Designing an antibody Fv against a bacterial DUF3363 domain-containing protein

The target, a bacterial DUF3363 domain-containing protein (residues unprefixed): MALRPCNRELAQAAKDIAADTGLAHRPVADGQRVAGIYRRSVMLASGRYTMLDDGMGFSLVPWKPVIEQRLGQQLAATVRGGGVSWEIGRQRGPAVG

The starting Fv (heavy chain H:, light chain L:, each numbered sequentially): VH: QVQLQQSGADLVRPGASVKLSCTASGFTVANHLMHWVKQRPEQGLEWIGRILHGKGLIKYAPKFQDKATLTADTSSNTAYLQLSSLTSEDTAVYYCGRGLDIESWGQGTTLTVSS VL: DIVMTQSQKLMSTSVGDRVSITCKASQIAGYDVAWYQQKPGQSPKPLIYLARQRHTGVPDRFTGSGSGTDFTLTINNVQSDDLADYFCLQVMGRVDTFGAGTKLELK

All structures and binding effects described here are computed, and none is measured.

What does H:L100K do? The leucine, in CDR-H3, rests against target residues T21 and R39.

Result: Predicted affinity rises, and this mutant becomes the baseline. The lysine keeps both contacts, reaches L23 and forms a hydrogen bond to the T21 backbone, although H:R50 loses its bond to D20 and its packing against G22. A long side chain with a charged tip probably suits a site that offers both nonpolar surface and exposed backbone.

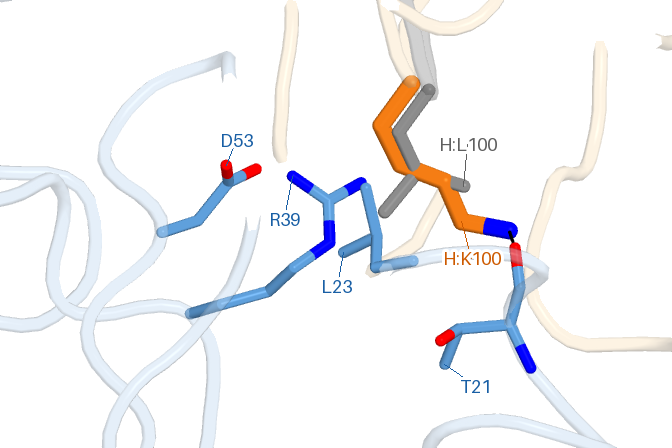
H:L100K beside target T21, L23, R39 and D53, with the old side chain gray, the new one orange and the target's residues blue. Dashes in these pictures mark polar contacts in a single prediction; only those that persist from model to model count as bonds in the text.

What happens with H:K100I/L:R54T? H:K100 lies against T21, L23 and R39 and bonds to the T21 backbone, while L:R54 in CDR-L2 has no steady contact.

Result: Predicted affinity falls sharply, and no reliable complex emerges. Short, branched isoleucine lacks the lysine's reach and charge, which makes it the likelier cause, but the light-chain substitution may contribute.

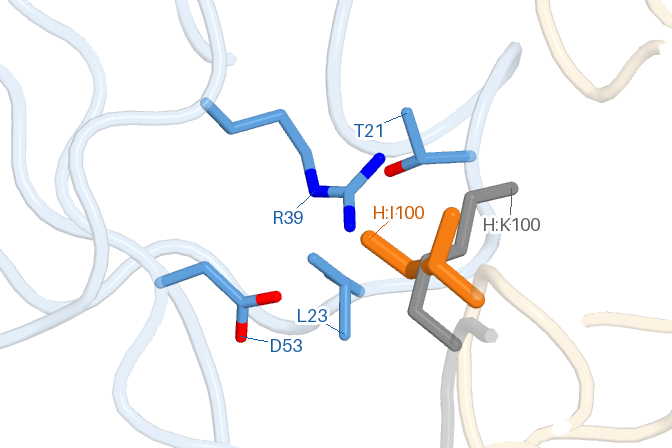
H:K100I with target T21, L23, R39 and D53.

How does H:R50N/H:E103L/L:M92Y fare? H:R50 in CDR-H2 now only grazes D20, T21 and G22. H:E103 in CDR-H3 has no lasting contact, and L:M92 in CDR-L3 brushes D20 and R40.

Result: There is a large fall in predicted affinity. H:N50 and H:L103 hold no steady contacts, and L:Y92 only skims R40. H:K59 gains bonds to the A19 and D20 backbone, while H:L33 loses L23 and L:R94 loses A19. The replaced residues touched so little that contacts alone explain the drop poorly.

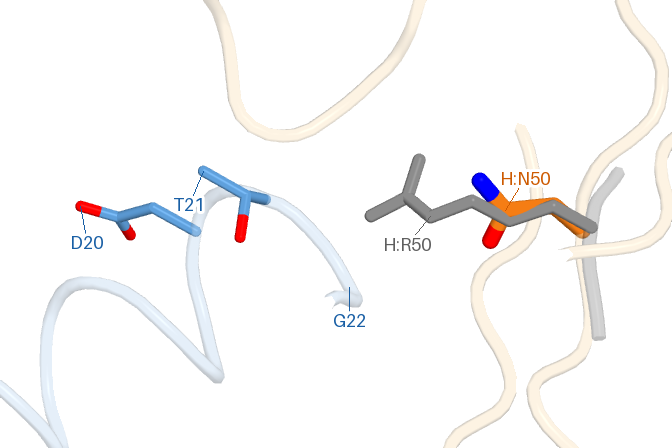
H:R50N with target D20, T21 and G22.

What about L:D32F/L:R94Y? L:D32 in CDR-L1 forms salt bridges with R39 and R40. L:R94 in CDR-L3 lies against the helical residues A19 and D20 and forms a salt bridge with D20.

Result: Predicted affinity falls steeply, and the Fv cannot be placed with confidence. Neutral rings cannot form salt bridges, so the likely cause is the loss of two charged anchors at once, in unknown proportions.

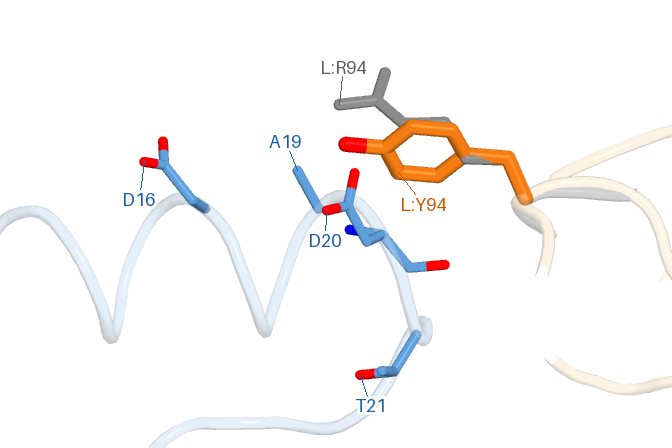
L:R94Y laid onto the earlier design's pose, with target D16, A19, D20 and T21.

Where does L:D32E/L:Q53M lead? The aspartate pairs with R39 and R40, and L:Q53 in CDR-L2 touches G72 and bonds to the L71 backbone.

Result: Predicted affinity rises, so both substitutions join the baseline. L:E32 keeps both salt bridges and adds packing against R39, plausibly through its extra methylene. L:M53 gives up the hydrogen bond but stays against G72. Either substitution could be responsible for the gain.

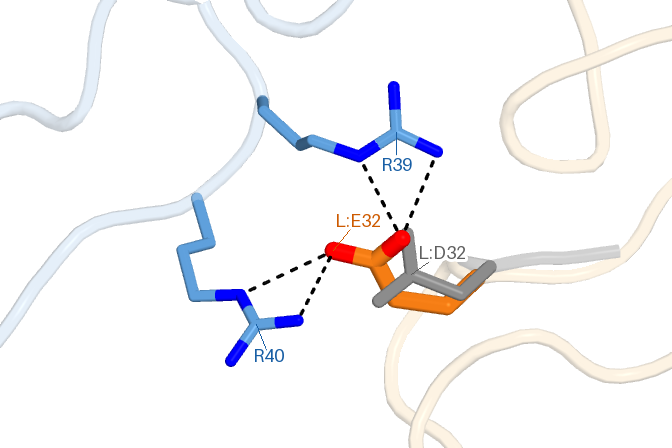
L:D32E with target R39 and R40.

What follows from H:L52I/L:E32R? H:L52 in CDR-H2 sits against L23 and A24 in a target loop, and L:E32 pairs with R39 and R40.

Result: Predicted affinity falls a long way, leaving no trustworthy binding arrangement. An arginine facing two target arginines would turn attraction into repulsion. That seems more disruptive than exchanging leucine for its isomer, though the two effects are not separated.

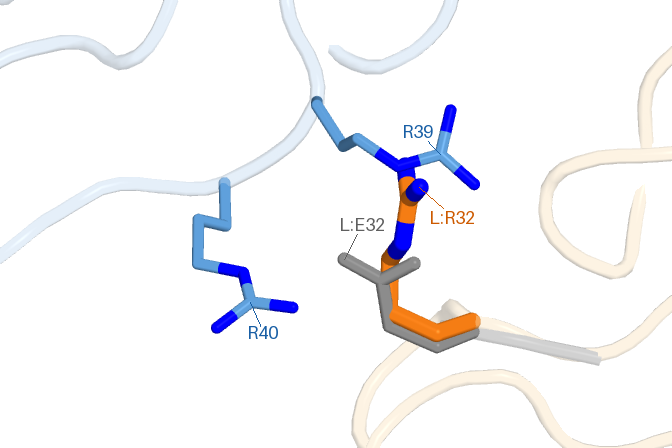
L:E32R laid onto the earlier design's pose, with target R39 and R40.

What is the effect of H:L33F/H:D101N/L:M92D? H:L33 in CDR-H1 contacts G22 and L23, H:D101 in CDR-H3 forms a salt bridge with R39, and L:M92 just reaches R40.

Result: The fall in predicted affinity is severe, and the complex has no dependable structure. Asparagine removes a charge that pairs with R39, phenylalanine may crowd the G22 loop, and the new aspartate may repel nearby D20. Any of these could contribute.

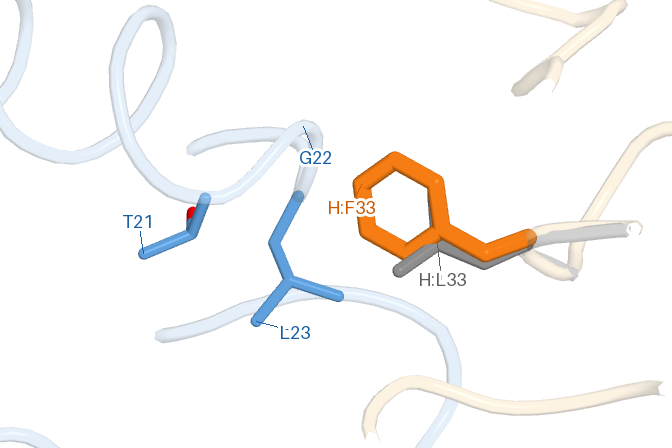
H:L33F laid onto the earlier design's pose, with target T21, G22 and L23.

What does H:L52T do on its own? The leucine makes nonpolar contacts with L23 and A24.

Result: Predicted affinity holds about level, and the baseline stays. Threonine trades those contacts for a hydrogen bond to the G22 backbone. Around it, H:R50 settles against T21 and H:L57 against A18 and G22, while H:L33 loses L23 and L:R94 loses A19. The gains and losses appear to cancel.

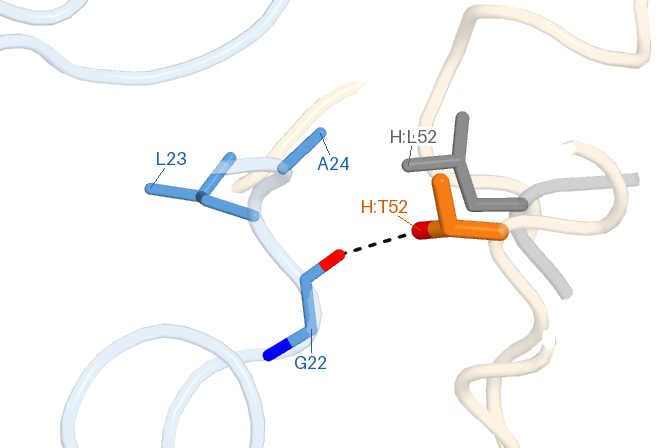
H:L52T with target G22, L23 and A24.

And H:H32Y/H:L52N/H:K55A? H:H32 in CDR-H1 bonds to the G55 backbone and touches M56. In CDR-H2, H:L52 contacts L23 and A24, and H:K55 contacts A24.

Result: Predicted affinity rises, and all three substitutions are carried forward. H:Y32 lies against G55 and M56 without the hydrogen bond, H:N52 bonds to the G22 backbone, and H:A55 still touches A24. The surrounding contacts shift as they did with H:L52T. Since that mutant made the same G22 bond without a gain, the larger ring or the trimmed lysine may matter, but neither is tested alone.

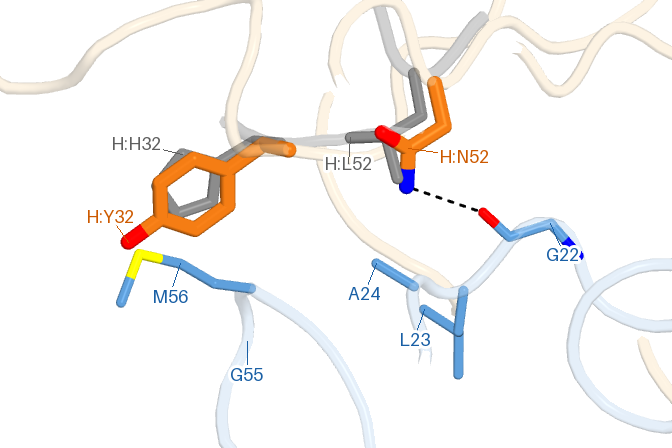
H:L52N and H:H32Y with target G22, L23, A24, G55 and M56.

How does H:L57V/H:K100R compare? H:L57 in CDR-H2 covers A18 and G22, and H:K100 contacts T21, L23 and R39 while bonding to the T21 backbone.

Result: Predicted affinity barely moves, and neither substitution is kept. Valine only grazes G22, and arginine retains the lysine's packing without its hydrogen bond. H:L33 regains L23 as H:A55 loses A24. Length and positive charge may therefore matter more at H:100 than that particular bond.

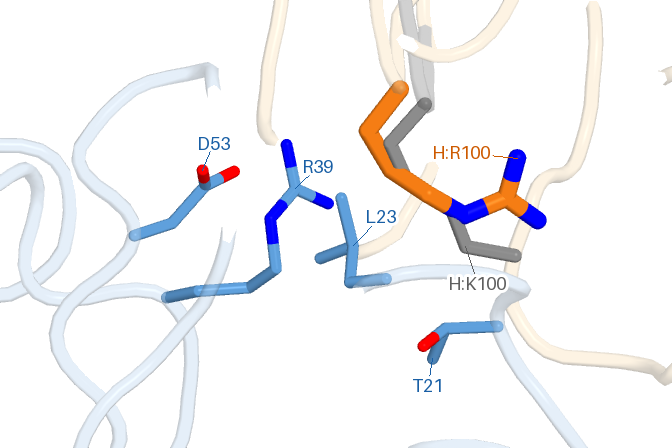
H:K100R with target T21, L23, R39 and D53.

What comes of H:L33Y? In the baseline, this leucine touches only G22.

Result: Predicted affinity falls. The tyrosine contacts L23, G55, M56 and G57 and bonds to the backbone of A24 and, through its own backbone, to that of G55. But the Fv shifts on the target: H:R50 loses its D20 bond and T21 packing, H:N52 switches its bond from G22 to M56, and H:L57 gains L23 and A24. The ring probably does not fit the original arrangement, and its new contacts seem not to repay the disruption.

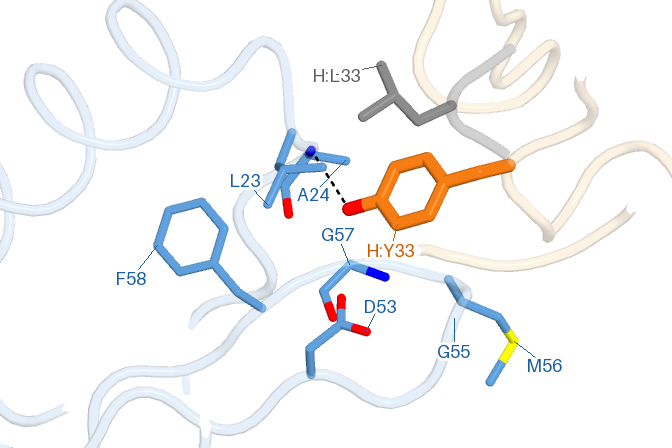
H:L33Y with target L23, A24, D53, G55, M56, G57 and F58.

What happens with H:Y32L/H:R50K/L:R94K? H:Y32 covers G55 and M56. H:R50 now bonds to the backbone of D20 and T21 and rests against T21, while L:R94 forms its salt bridge with D20.

Result: The mutant's predicted affinity falls. H:L32 reaches only G55, H:K50 keeps only the T21 bond, and L:K94 touches D20 without a salt bridge. H:A55 also loses A24, and H:L57 loses A18. Lysine preserves the charge but lacks arginine's broad set of hydrogen-bond donors, which may share the cost with the loss of the ring.

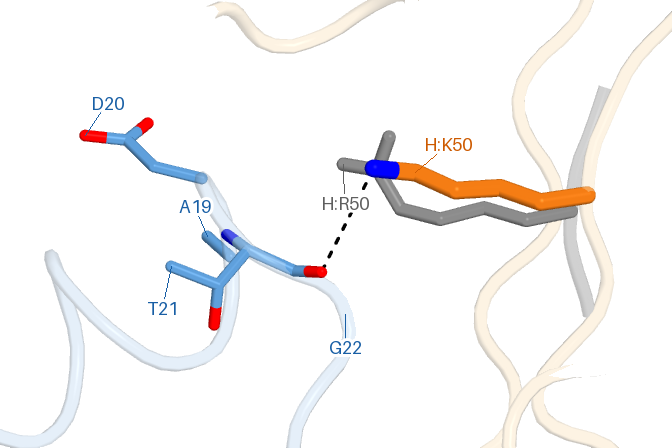
H:R50K with target A19, D20, T21 and G22.

How does H:Y32N/H:N52L/L:E32D turn out? The tyrosine lies against G55 and M56, the asparagine bonds to G22, and the glutamate rests against R39 and pairs with both R39 and R40.

Result: Predicted affinity falls heavily. H:N32 hardly reaches G55 and M56, H:L52 returns to L23 and A24, and L:D32 keeps the salt bridges without the packing. H:L33, H:R50 and H:A55 lose packing too, though L:Y49 gains a bond to G72 and L:R94 regains A19. Two substitutions merely restore starting residues, so suspicion rests mainly on losing the ring at H:32.

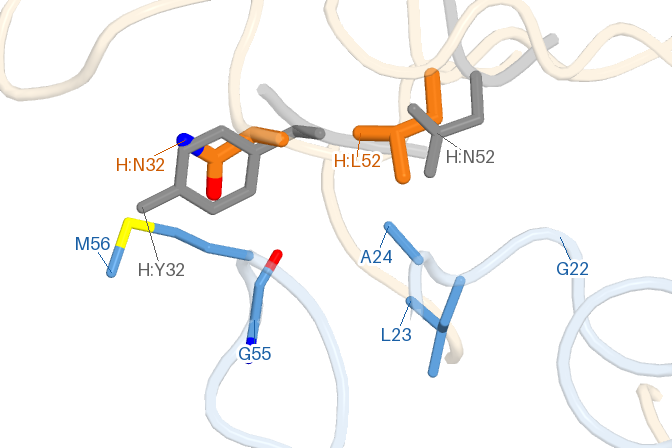
H:N52L and H:Y32N with target G22, L23, A24, G55 and M56.

What about H:L57F/L:L50Y? H:L57 touches A18 and G22, and L:L50 in CDR-L2 leans against R39.

Result: Here predicted affinity falls. H:F57 keeps the same partners, while L:Y50 retains R39, bonds to its backbone and reaches L71 and G72. H:L33 regains L23, but L:E32 loses its packing against R39 and H:R50 its packing against T21. The larger rings may displace useful neighbors, though the contacts give no clear explanation.

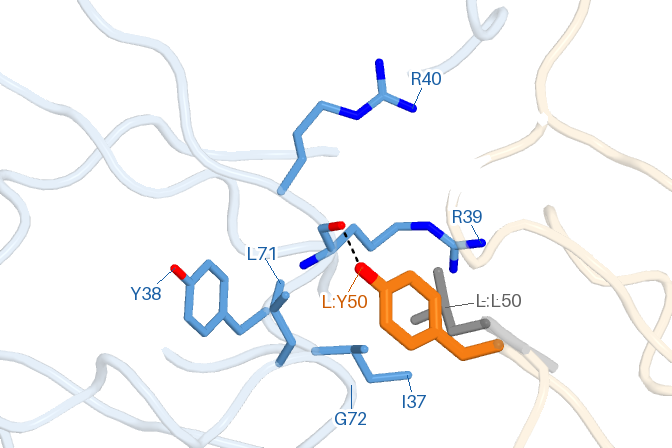
L:L50Y with target I37, Y38, R39, R40, L71 and G72.

What does H:Y32F change? The tyrosine sits against the target loop at G55 and M56.

Result: Predicted affinity is essentially unchanged, and the baseline keeps tyrosine. Phenylalanine touches the same two residues, which suggests that the ring does the work and the hydroxyl adds little.

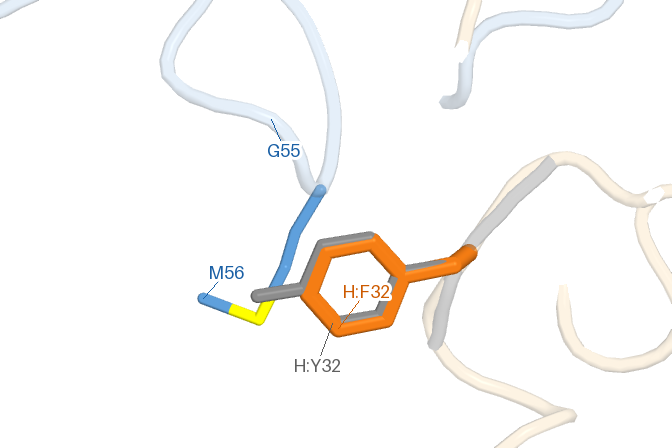
H:Y32F with target G55 and M56.

Where does L:Y49N/L:R94Y lead? L:Y49, a framework residue, lightly touches I37 and G72, and L:R94 rests against D20 and forms a salt bridge with it.

Result: Predicted affinity falls. L:N49 has no steady contact, and L:Y94 touches D20 but cannot pair with its charge. The missing salt bridge is a likely cause, as with the other replacements of L:R94, although each came with additional substitutions.

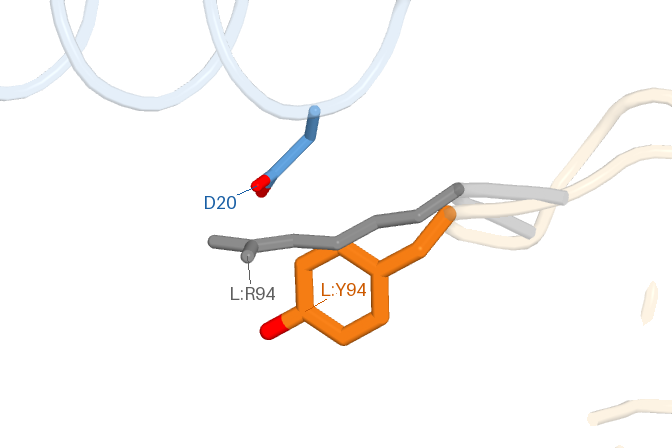
L:R94Y with target D20.

The best design overall is the baseline carrying H:H32Y/H:L52N/H:K55A/H:L100K/L:D32E/L:Q53M. Its predicted affinity is far above that of the starting Fv, and its interface is modelled with confidence.

Its sequence: VH: QVQLQQSGADLVRPGASVKLSCTASGFTVANYLMHWVKQRPEQGLEWIGRINHGAGLIKYAPKFQDKATLTADTSSNTAYLQLSSLTSEDTAVYYCGRGKDIESWGQGTTLTVSS VL: DIVMTQSQKLMSTSVGDRVSITCKASQIAGYEVAWYQQKPGQSPKPLIYLARMRHTGVPDRFTGSGSGTDFTLTINNVQSDDLADYFCLQVMGRVDTFGAGTKLELK

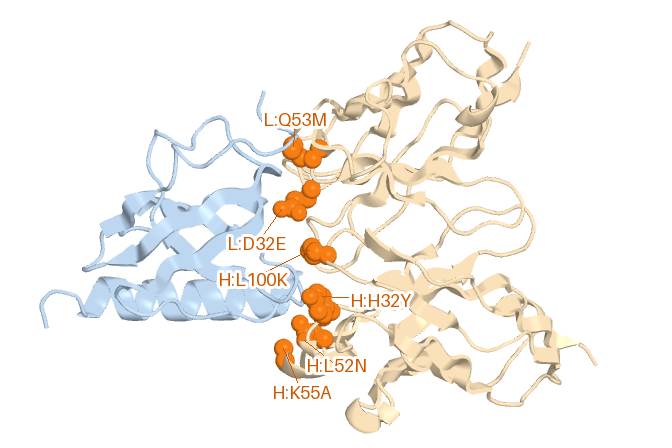
The whole final complex, with the target pale blue, the binder pale orange and the side chains that differ from the start as orange spheres.

What, then, does this target want from a binder? The predictions favor matched charges: acids at L:32 and H:101 facing R39, with L:32 also reaching R40, and arginine at L:94 facing D20. For the stretch from D20 to L23, they favor arginine at H:50 to bond to the backbone and a long, positive side chain at H:100, where lysine has the most direct support. H:52 accepts either a small polar residue that bonds to G22 or a leucine against L23 and A24.

The predictions also favor an aromatic ring at H:32 over G55 and M56, and leucine-sized side chains at H:33 and L:50. Alanine at H:55 and methionine at L:53 are compatible with the edges of the site. They disfavor removing or reversing the paired charges, a short side chain in place of the ring at H:32, and added bulk at H:33, even when it brings more contacts. Most of these preferences come from combined substitutions, so the overall pattern is firmer than the claim for any one residue.